# Shaping a nanobody against a HicB-like antitoxin

The target is a bacterial protein containing a HicB-like antitoxin domain, and the chain used here may be just one domain of it. The site combines a helical surface with neighbouring strands, offering aromatic rings, polar groups and acidic side chains.

Target sequence: MKDKYIIDNLPKEYVLNEPLIVTVEHSSKDDFIACFYDVNIYGYGDTISEALDDLKELMIDQLEFLLKEKEQVILGLTPQKQLDVLCRHIRKRSVS

Starting nanobody: QVQLVESGGGLVQAGGSLRLSCAASGFIIYKAQTYWYRQAPGKEREWVAAIVGPGGNPEYADSVKGRFTISRDNAKNTVYLQMNSLKPEDTAVYYCYVLRKGQYWGQGTQVTVSA

Modelled complex:
């Protein structure tokens, strides 16, 4: 059974435009698996909190990679969709 | 220490097949997002295929869909790219890219498809 959870912060200099609803499930291997299905990114942990933190880290790692990659190449369909969705939800912290 | 070792490249005639391997050490491959990219001489790198999630759900670029199959062997900690019906335009260096607590690239394996 997959349960919905909210993340409202991100690591490093990144912030969410709005709190993000993600899913967490308990796997048969005793891991918790957090997923943001819109971008097909999965985080893993021994607790729900660890899985959510892992998901946040992976979302940021992929965002950073894709932003750098698109400066050099035309992205393929799947990576471009990931980038578009990530950019819709995530921004860098601004100076007020 | 994370390592990715690609293998399985070579020279093959058009219409032939090759299977590429990306063997991982230092992390559990099914907890990673794994992508195949390729880069032909004088061209930009392009995405080819991905395998993500606990179920190993594949995705493909339109140019290879129906010809290439990405798969994962969790026991061997290895991701494969089965390439069938190869064409000269598939000639490239193929790279394995893994997202897991950072971004990692293999060294690449050359695939050459002759007419």
């Amino acid at each position: 059974m997959k349960d919905k959870y909210i993340i409202d912060n991100l690591p490093k200099e990144y912030v969410l435009n709005e709190p993000l609803i993600v899913t967490v499930e308990h796997s048969s291997k005793d891991d918790f698996i957090a997923c943001f299905y819109d971008v097909n990114i999965y985080g893993y942990g021994d607790t729900i909190s660890e899985a959510l933190d892992d998901l946040k880290e992976l979302m940021i790692d992929q965002l950073e990679f894709l932003l750098k990659e698109k400066e050099q190449v035309i992205l393929g369909l799947t990576p471009q969709k990931q980038l578009d969705v990530l950019c819709r939800h995530i921004r860098k912290r601004s100076v007020s | 220490q994370v390592q990715l070792v690609e293998s399985g490249g070579g020279l093959v005639q058009a219409g032939g097949s090759l299977r590429l391997s990306c063997a991982a050490s230092g992390f559990i491959i099914y907890k990673a997002q794994t992508y195949w990219y390729r880069q032909a001489p004088g061209k930009e790198r392009e995405w080819v295929a991905a395998i993500v999630g606990p179920g190993g759900n594949p995705e493909y670029a339109d140019s290879v869909k129906g010809r290439f199959t990405i798969s994962r062997d969790n026991a061997k900690n290895t991701v494969y790219l089965q390439m069938n019906s190869l064409k000269p335009e598939d000639t490239a260096v193929y790279y394995c890219y893994v997202l897991r607590k950072g971004q990692y690239w293999g060294q690449g394996t050359q695939v050459t498809v002759s007419a």

All structures and changes in binding here are predictions, with no measurement behind them. Residues are numbered sequentially along each chain, without an antibody numbering scheme. Mutations are always in the nanobody, and each mutant is compared with the parent sequence, meaning the best design so far.

## The CDR loops against strands and helices

What happens when we make Gly53Val + Gly102Asn? Predicted affinity decreases. In CDR2, Gly53 only grazes target Tyr42 and Tyr44, whereas valine rests against both and target Ile33. In CDR3, however, Asn102 loses glycine's backbone hydrogen bond to target Asp61, and CDR1's Lys31 loses its salt bridge to target Asp31. Added packing does not guarantee a gain, though either mutation could be responsible.

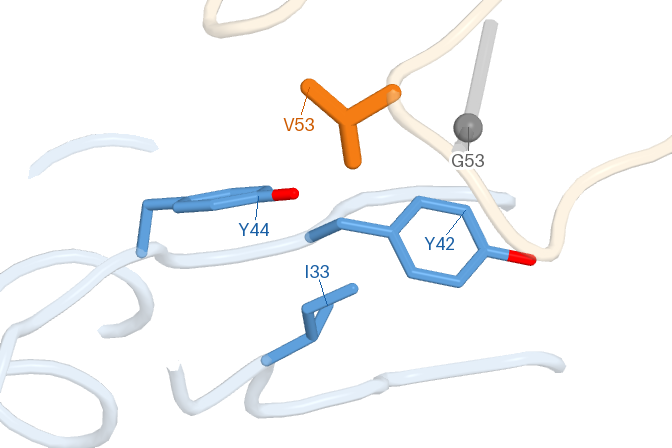
Gly53Val near target Ile33, Tyr42 and Tyr44, with the old residue gray, the new one orange and the target's residues blue. Throughout, dashed lines are the polar contacts of just the one model drawn; some don't hold up in repeat predictions, and the text doesn't count them.

How about Asn57Tyr + Arg100Glu? The modelled interaction gets weaker. Position 57 in CDR2 skims target Tyr42 with either side chain. In CDR3, Arg100 forms a salt bridge with target Asp54, while glutamate merely brushes target Leu58. Placing a negative charge near an acidic surface is a plausible cost.

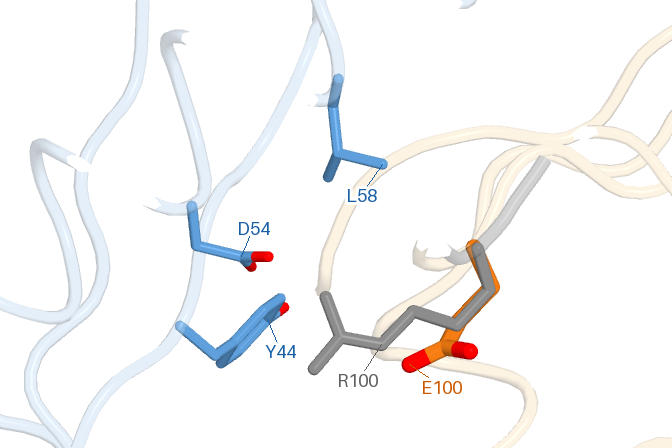
Arg100Glu with target Tyr44, Asp54 and Leu58.

What would you expect from Tyr35Arg + Gly102Asn? The modelled interface deteriorates. Tyr35 in CDR1 hydrogen-bonds to target Gln62 and Gln82, and arginine keeps only the bond to Gln82. Asn102 again gives up the backbone bond to target Asp61. That makes it a suspect, although we have not seen it alone.

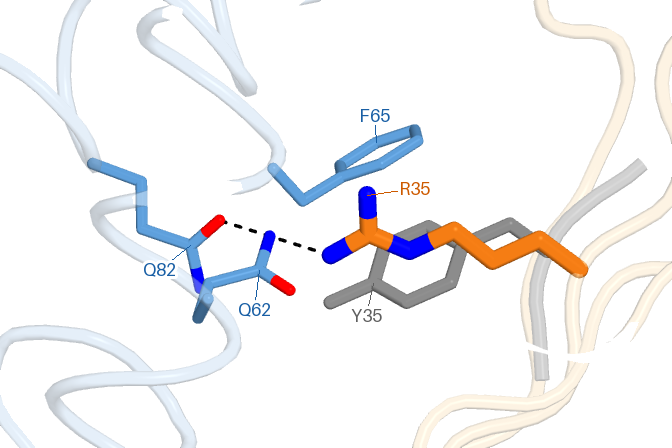
Tyr35Arg beside target Gln62, Phe65 and Gln82.

What does Leu99Lys do by itself? It lowers predicted affinity. This CDR3 leucine lies against Leu58, Asp61 and Gln62 on a target helix. With lysine, the complex cannot be modelled reliably, so we have no new contacts to read. We can only infer that a charged tip suits this spot less than a hydrophobic one.

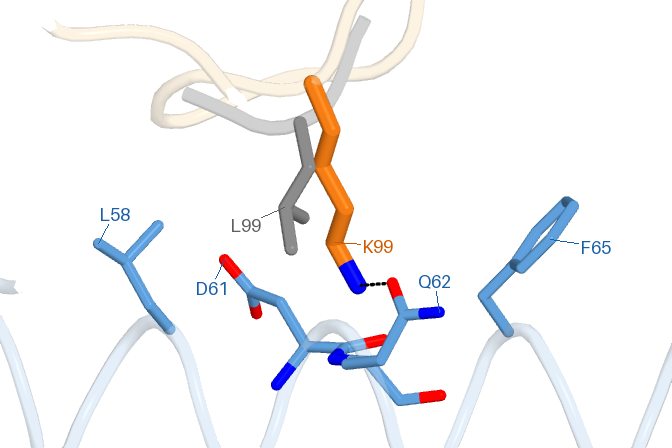
Leu99Lys with target Leu58, Asp61, Gln62 and Phe65.

## Around target Tyr44 and the acidic helix

Turning to CDR1, what follows from Lys31Ile? The modelled interaction weakens. Lysine both lies against target Tyr44 and pairs its charge with target Asp31, and isoleucine preserves only the packing. The nanobody's neighbouring Tyr30 also loses its backbone hydrogen bond to target Tyr44. The charge pair probably helps hold this loop in place.

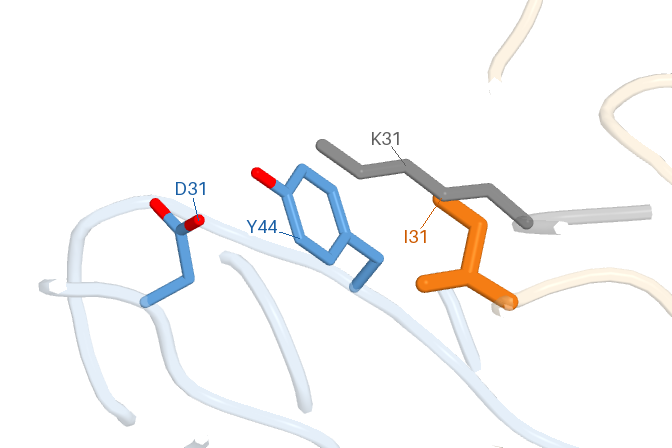
Lys31Ile next to target Asp31 and Tyr44.

Where does Gly53Ala + Leu99Tyr take us? Predicted affinity goes down. Alanine settles against target Tyr42, while Tyr99 keeps leucine's packing partners and adds hydrogen bonds to their backbone. Elsewhere, the nanobody's Tyr30 loses its bond to target Tyr44, and its Pro54 leaves target Ile33. The local gains do not explain the result, but the larger residues may shift the loops.

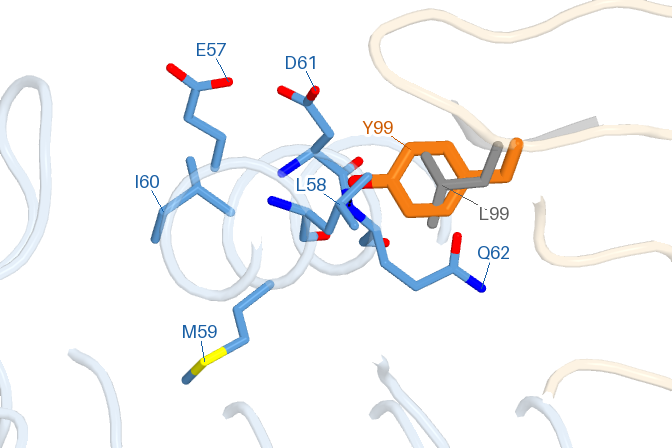
Leu99Tyr along the target stretch from Glu57 to Gln62.

And if we combine Gly53Met + Lys101Arg? We get a weaker modelled interaction. Lys101 in CDR3 forms salt bridges with target Asp54 and Glu57, but arginine retains only the first. Methionine reaches target Tyr42 and Tyr44, while the adjacent Pro54 loses target Ile33 and Tyr42. Either the lost charge pair or a displaced CDR2 could account for the decline.

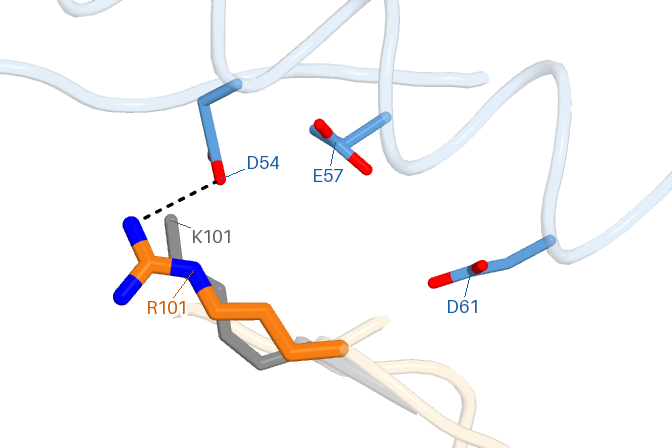
Lys101Arg with target Asp54, Glu57 and Asp61.

How does Lys31Leu compare with the parent sequence? Its predicted affinity is lower. Like isoleucine, leucine stays against target Tyr44 but cannot form the salt bridge to target Asp31, and the backbone bond from the nanobody's Tyr30 disappears again. Both single mutants suggest that hydrophobic contact alone cannot replace lysine here.

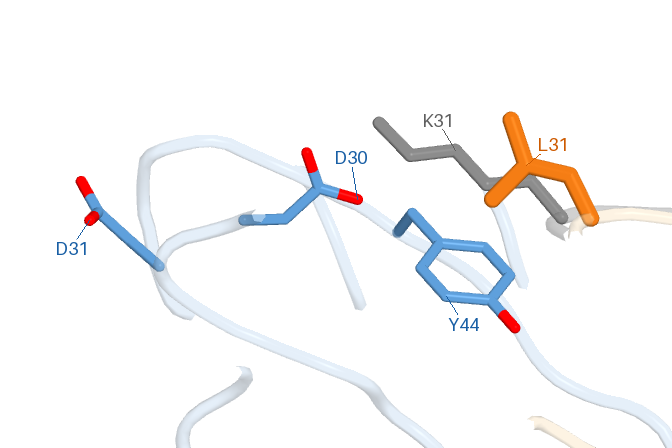
Lys31Leu near target Asp30, Asp31 and Tyr44.

What do you make of Tyr30Val + Tyr35Glu? Predicted affinity is about unchanged, and the parent sequence stays. Valine keeps the hydrogen bond to target Tyr44, which uses the nanobody's backbone and so needs no ring. Glu35 loses tyrosine's bonds to target Gln62 and Gln82, and the nanobody's Lys31 loses its salt bridge. The contacts do not explain why these losses are tolerated.

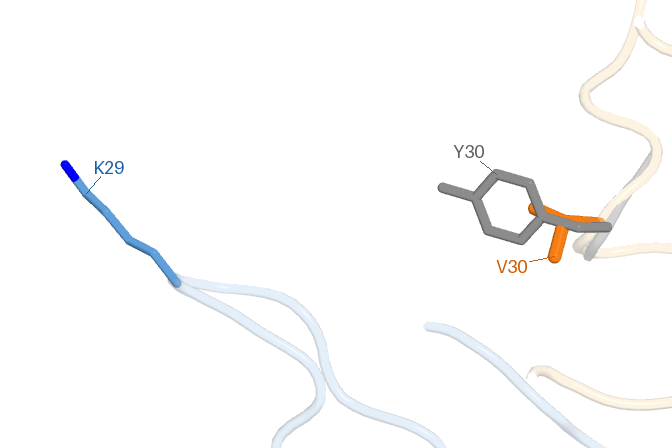
Tyr30Val with target Lys29.

What is the effect of Tyr35Phe + Gly53Tyr? The modelled interface deteriorates sharply. No trustworthy arrangement of the complex emerges, leaving us to reason from chemistry. Phenylalanine lacks the hydroxyl that can bond to target Gln62 and Gln82, and a ring at position 53 may crowd target Tyr42 and Tyr44. We cannot separate those effects.

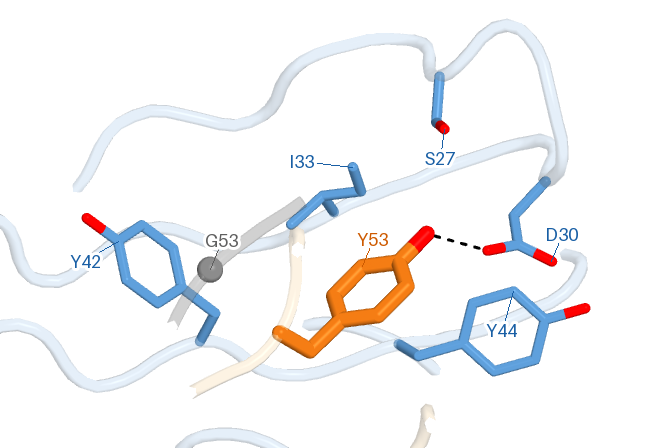
Gly53Tyr with target residues including Ile33, Tyr42 and Tyr44.

What happens with Gly55Glu + Arg100Phe? Predicted affinity increases, and this mutant becomes the parent sequence. Position 55 in CDR2 has no lasting target contact before or after. Phe100 gives up the salt bridge to target Asp54 and only brushes target Leu58. Elsewhere, the nanobody's Gln33 gains packing against target Tyr42 and a hydrogen bond to its backbone, and the nanobody's Glu59 bonds to target Thr78. The benefit may therefore be indirect, and neither mutation can claim it alone.

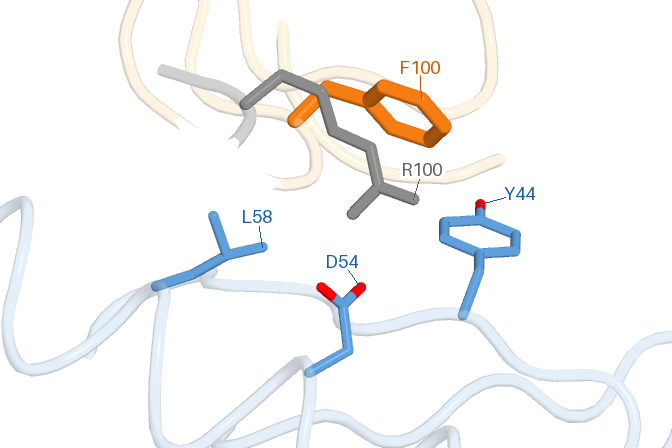
Arg100Phe with target Tyr44, Asp54 and Leu58.

## From target Asn40 and Tyr42 across to the helices

On this new parent sequence, how does Lys31Gly + Tyr35Ser fare? The modelled interaction gets much weaker. Glycine loses both the salt bridge to target Asp31 and the packing against target Tyr44, and serine loses tyrosine's bond to target Gln82. The nanobody's Gln33 switches from target Tyr42 to Gln82. Shrinking both side chains probably leaves CDR1 poorly supported.

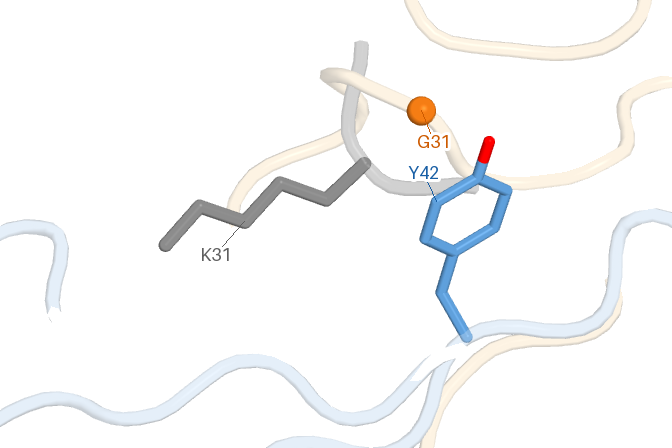
Lys31Gly near target Tyr42, with the old nanobody laid onto the new pose.

What should we expect of Tyr30Leu + Gly53Thr? Predicted affinity falls. Position 30 loses only a faint touch on target Tyr44, while Thr53 meets target Asn40 where glycine skimmed target Tyr42. These small contact changes give no clear cause. Glycine may permit a loop shape that other residues disfavor, though its replacements have always come with another mutation.

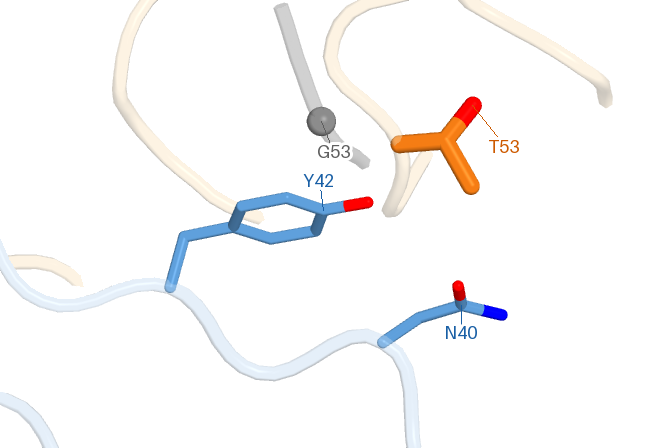
Gly53Thr beside target Asn40 and Tyr42.

One residue away, what does Val52Phe do? The modelled interface improves, and the mutation joins the parent sequence. Valine contacts target Asn40, and phenylalanine keeps that contact while extending to target Thr78. The nanobody's Tyr35 also regains its bond to target Gln62. This single mutation earns the credit, probably because the ring spans the space between strand and helix.

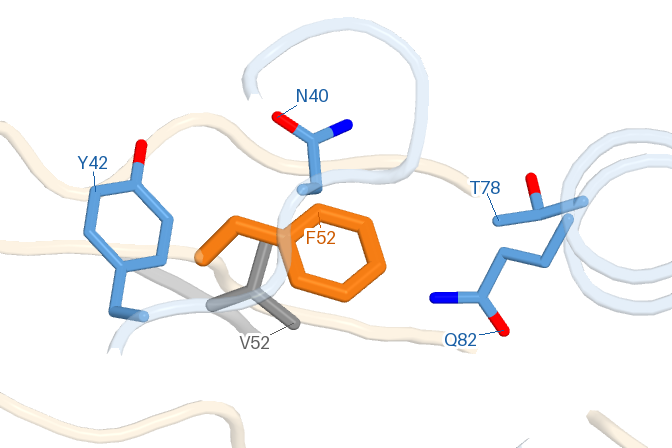
Val52Phe among target Asn40, Tyr42, Thr78 and Gln82.

How does the complex respond to Tyr35Thr + Gln103Tyr? The modelled interaction is about as strong as before, so neither mutation is kept. Threonine loses the bonds to target Gln62 and Gln82. In CDR3, Tyr103 still lies against target Asp61 but trades a hydrogen bond to its backbone for contact with target Phe65. That aromatic packing, along with new hydrogen bonds elsewhere, may offset the losses.

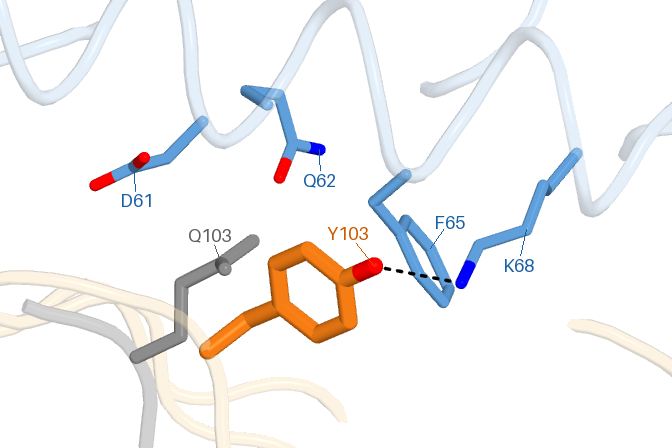
Gln103Tyr with target Asp61, Gln62, Phe65 and Lys68.

What comes of Lys31Leu + Tyr35Gly? Predicted affinity decreases steeply. Leucine touches target Ile33 and Tyr44 but forfeits the salt bridge, and glycine loses the bonds to target Gln62 and Gln82. The nanobody's Tyr97 also lets go of target Gln62 and Phe65. Lys31Leu was already unfavorable in the starting design, and emptying position 35 may spread the disruption to CDR3.

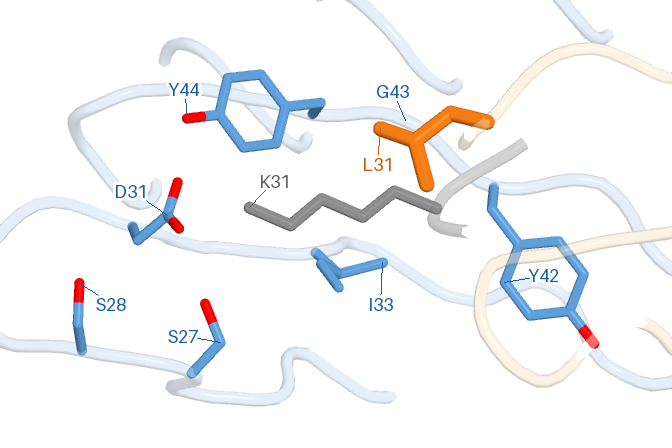
Lys31Leu with target residues including Asp31, Ile33, Tyr42 and Tyr44.

What about Tyr30Ser + Gln33Ser? The modelled interaction gets stronger, and both mutations are kept. Position 30 has no persistent target contact with either residue. Gln33 lay against target Ile41 and Tyr42 and bonded to the latter's backbone, whereas Ser33 bonds to the backbone of target Asn40. The nanobody's Lys31 gains a backbone hydrogen bond to target Tyr44. Smaller residues may let CDR1 sit better along the strand, but we cannot say which serine matters.

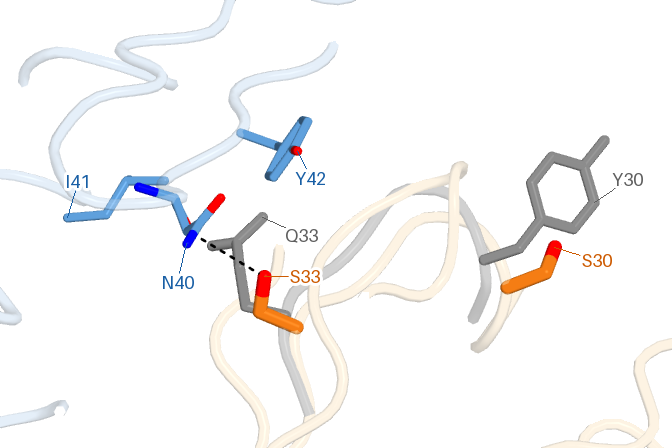
Tyr30Ser + Gln33Ser with target Asn40, Ile41 and Tyr42.

## The whole interface

The best design carries Tyr30Ser + Gln33Ser + Val52Phe + Gly55Glu + Arg100Phe, and its predicted affinity is far higher than that of the starting nanobody.

Final sequence: QVQLVESGGGLVQAGGSLRLSCAASGFIISKASTYWYRQAPGKEREWVAAIFGPEGNPEYADSVKGRFTISRDNAKNTVYLQMNSLKPEDTAVYYCYVLFKGQYWGQGTQVTVSA

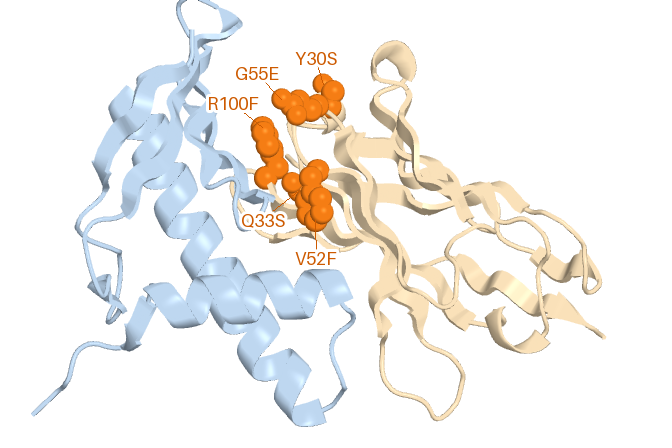
The final complex, with the target pale blue, the nanobody pale orange and the side chains that differ from the start as orange spheres.

So what does this target want from a binder? Along its strands, the predictions favor lysine at nanobody position 31, pairing with target Asp31 and lying against target Tyr44. They also favor serines at 30 and 33, taken together, and an aromatic ring at 52 reaching target Asn40 and Thr78. Glu55 and Phe100 are favored as a pair, and in the final model they form a salt bridge with target Lys2 and packing with target Tyr44, respectively.

On the helices, the predictions favor a hydrophobic Leu99 against target Leu58 and Gln62. The nanobody's Tyr37, Tyr97 and Trp105 gather around target Phe65, its Trp47 covers target Thr78 and Pro79, and its Arg45 pairs with target Glu69, although these positions were never varied. Tyr35 is a sensible partner for target Gln82, even though some combinations tolerate its replacement.

The predictions argue against trading the nanobody's Lys31 for a hydrophobic residue, putting lysine at 99, or changing Lys31 while shrinking Tyr35. Less firmly, because the evidence comes from paired mutations, they favor keeping Gly53 and Gly102 and avoiding an acidic residue at 100.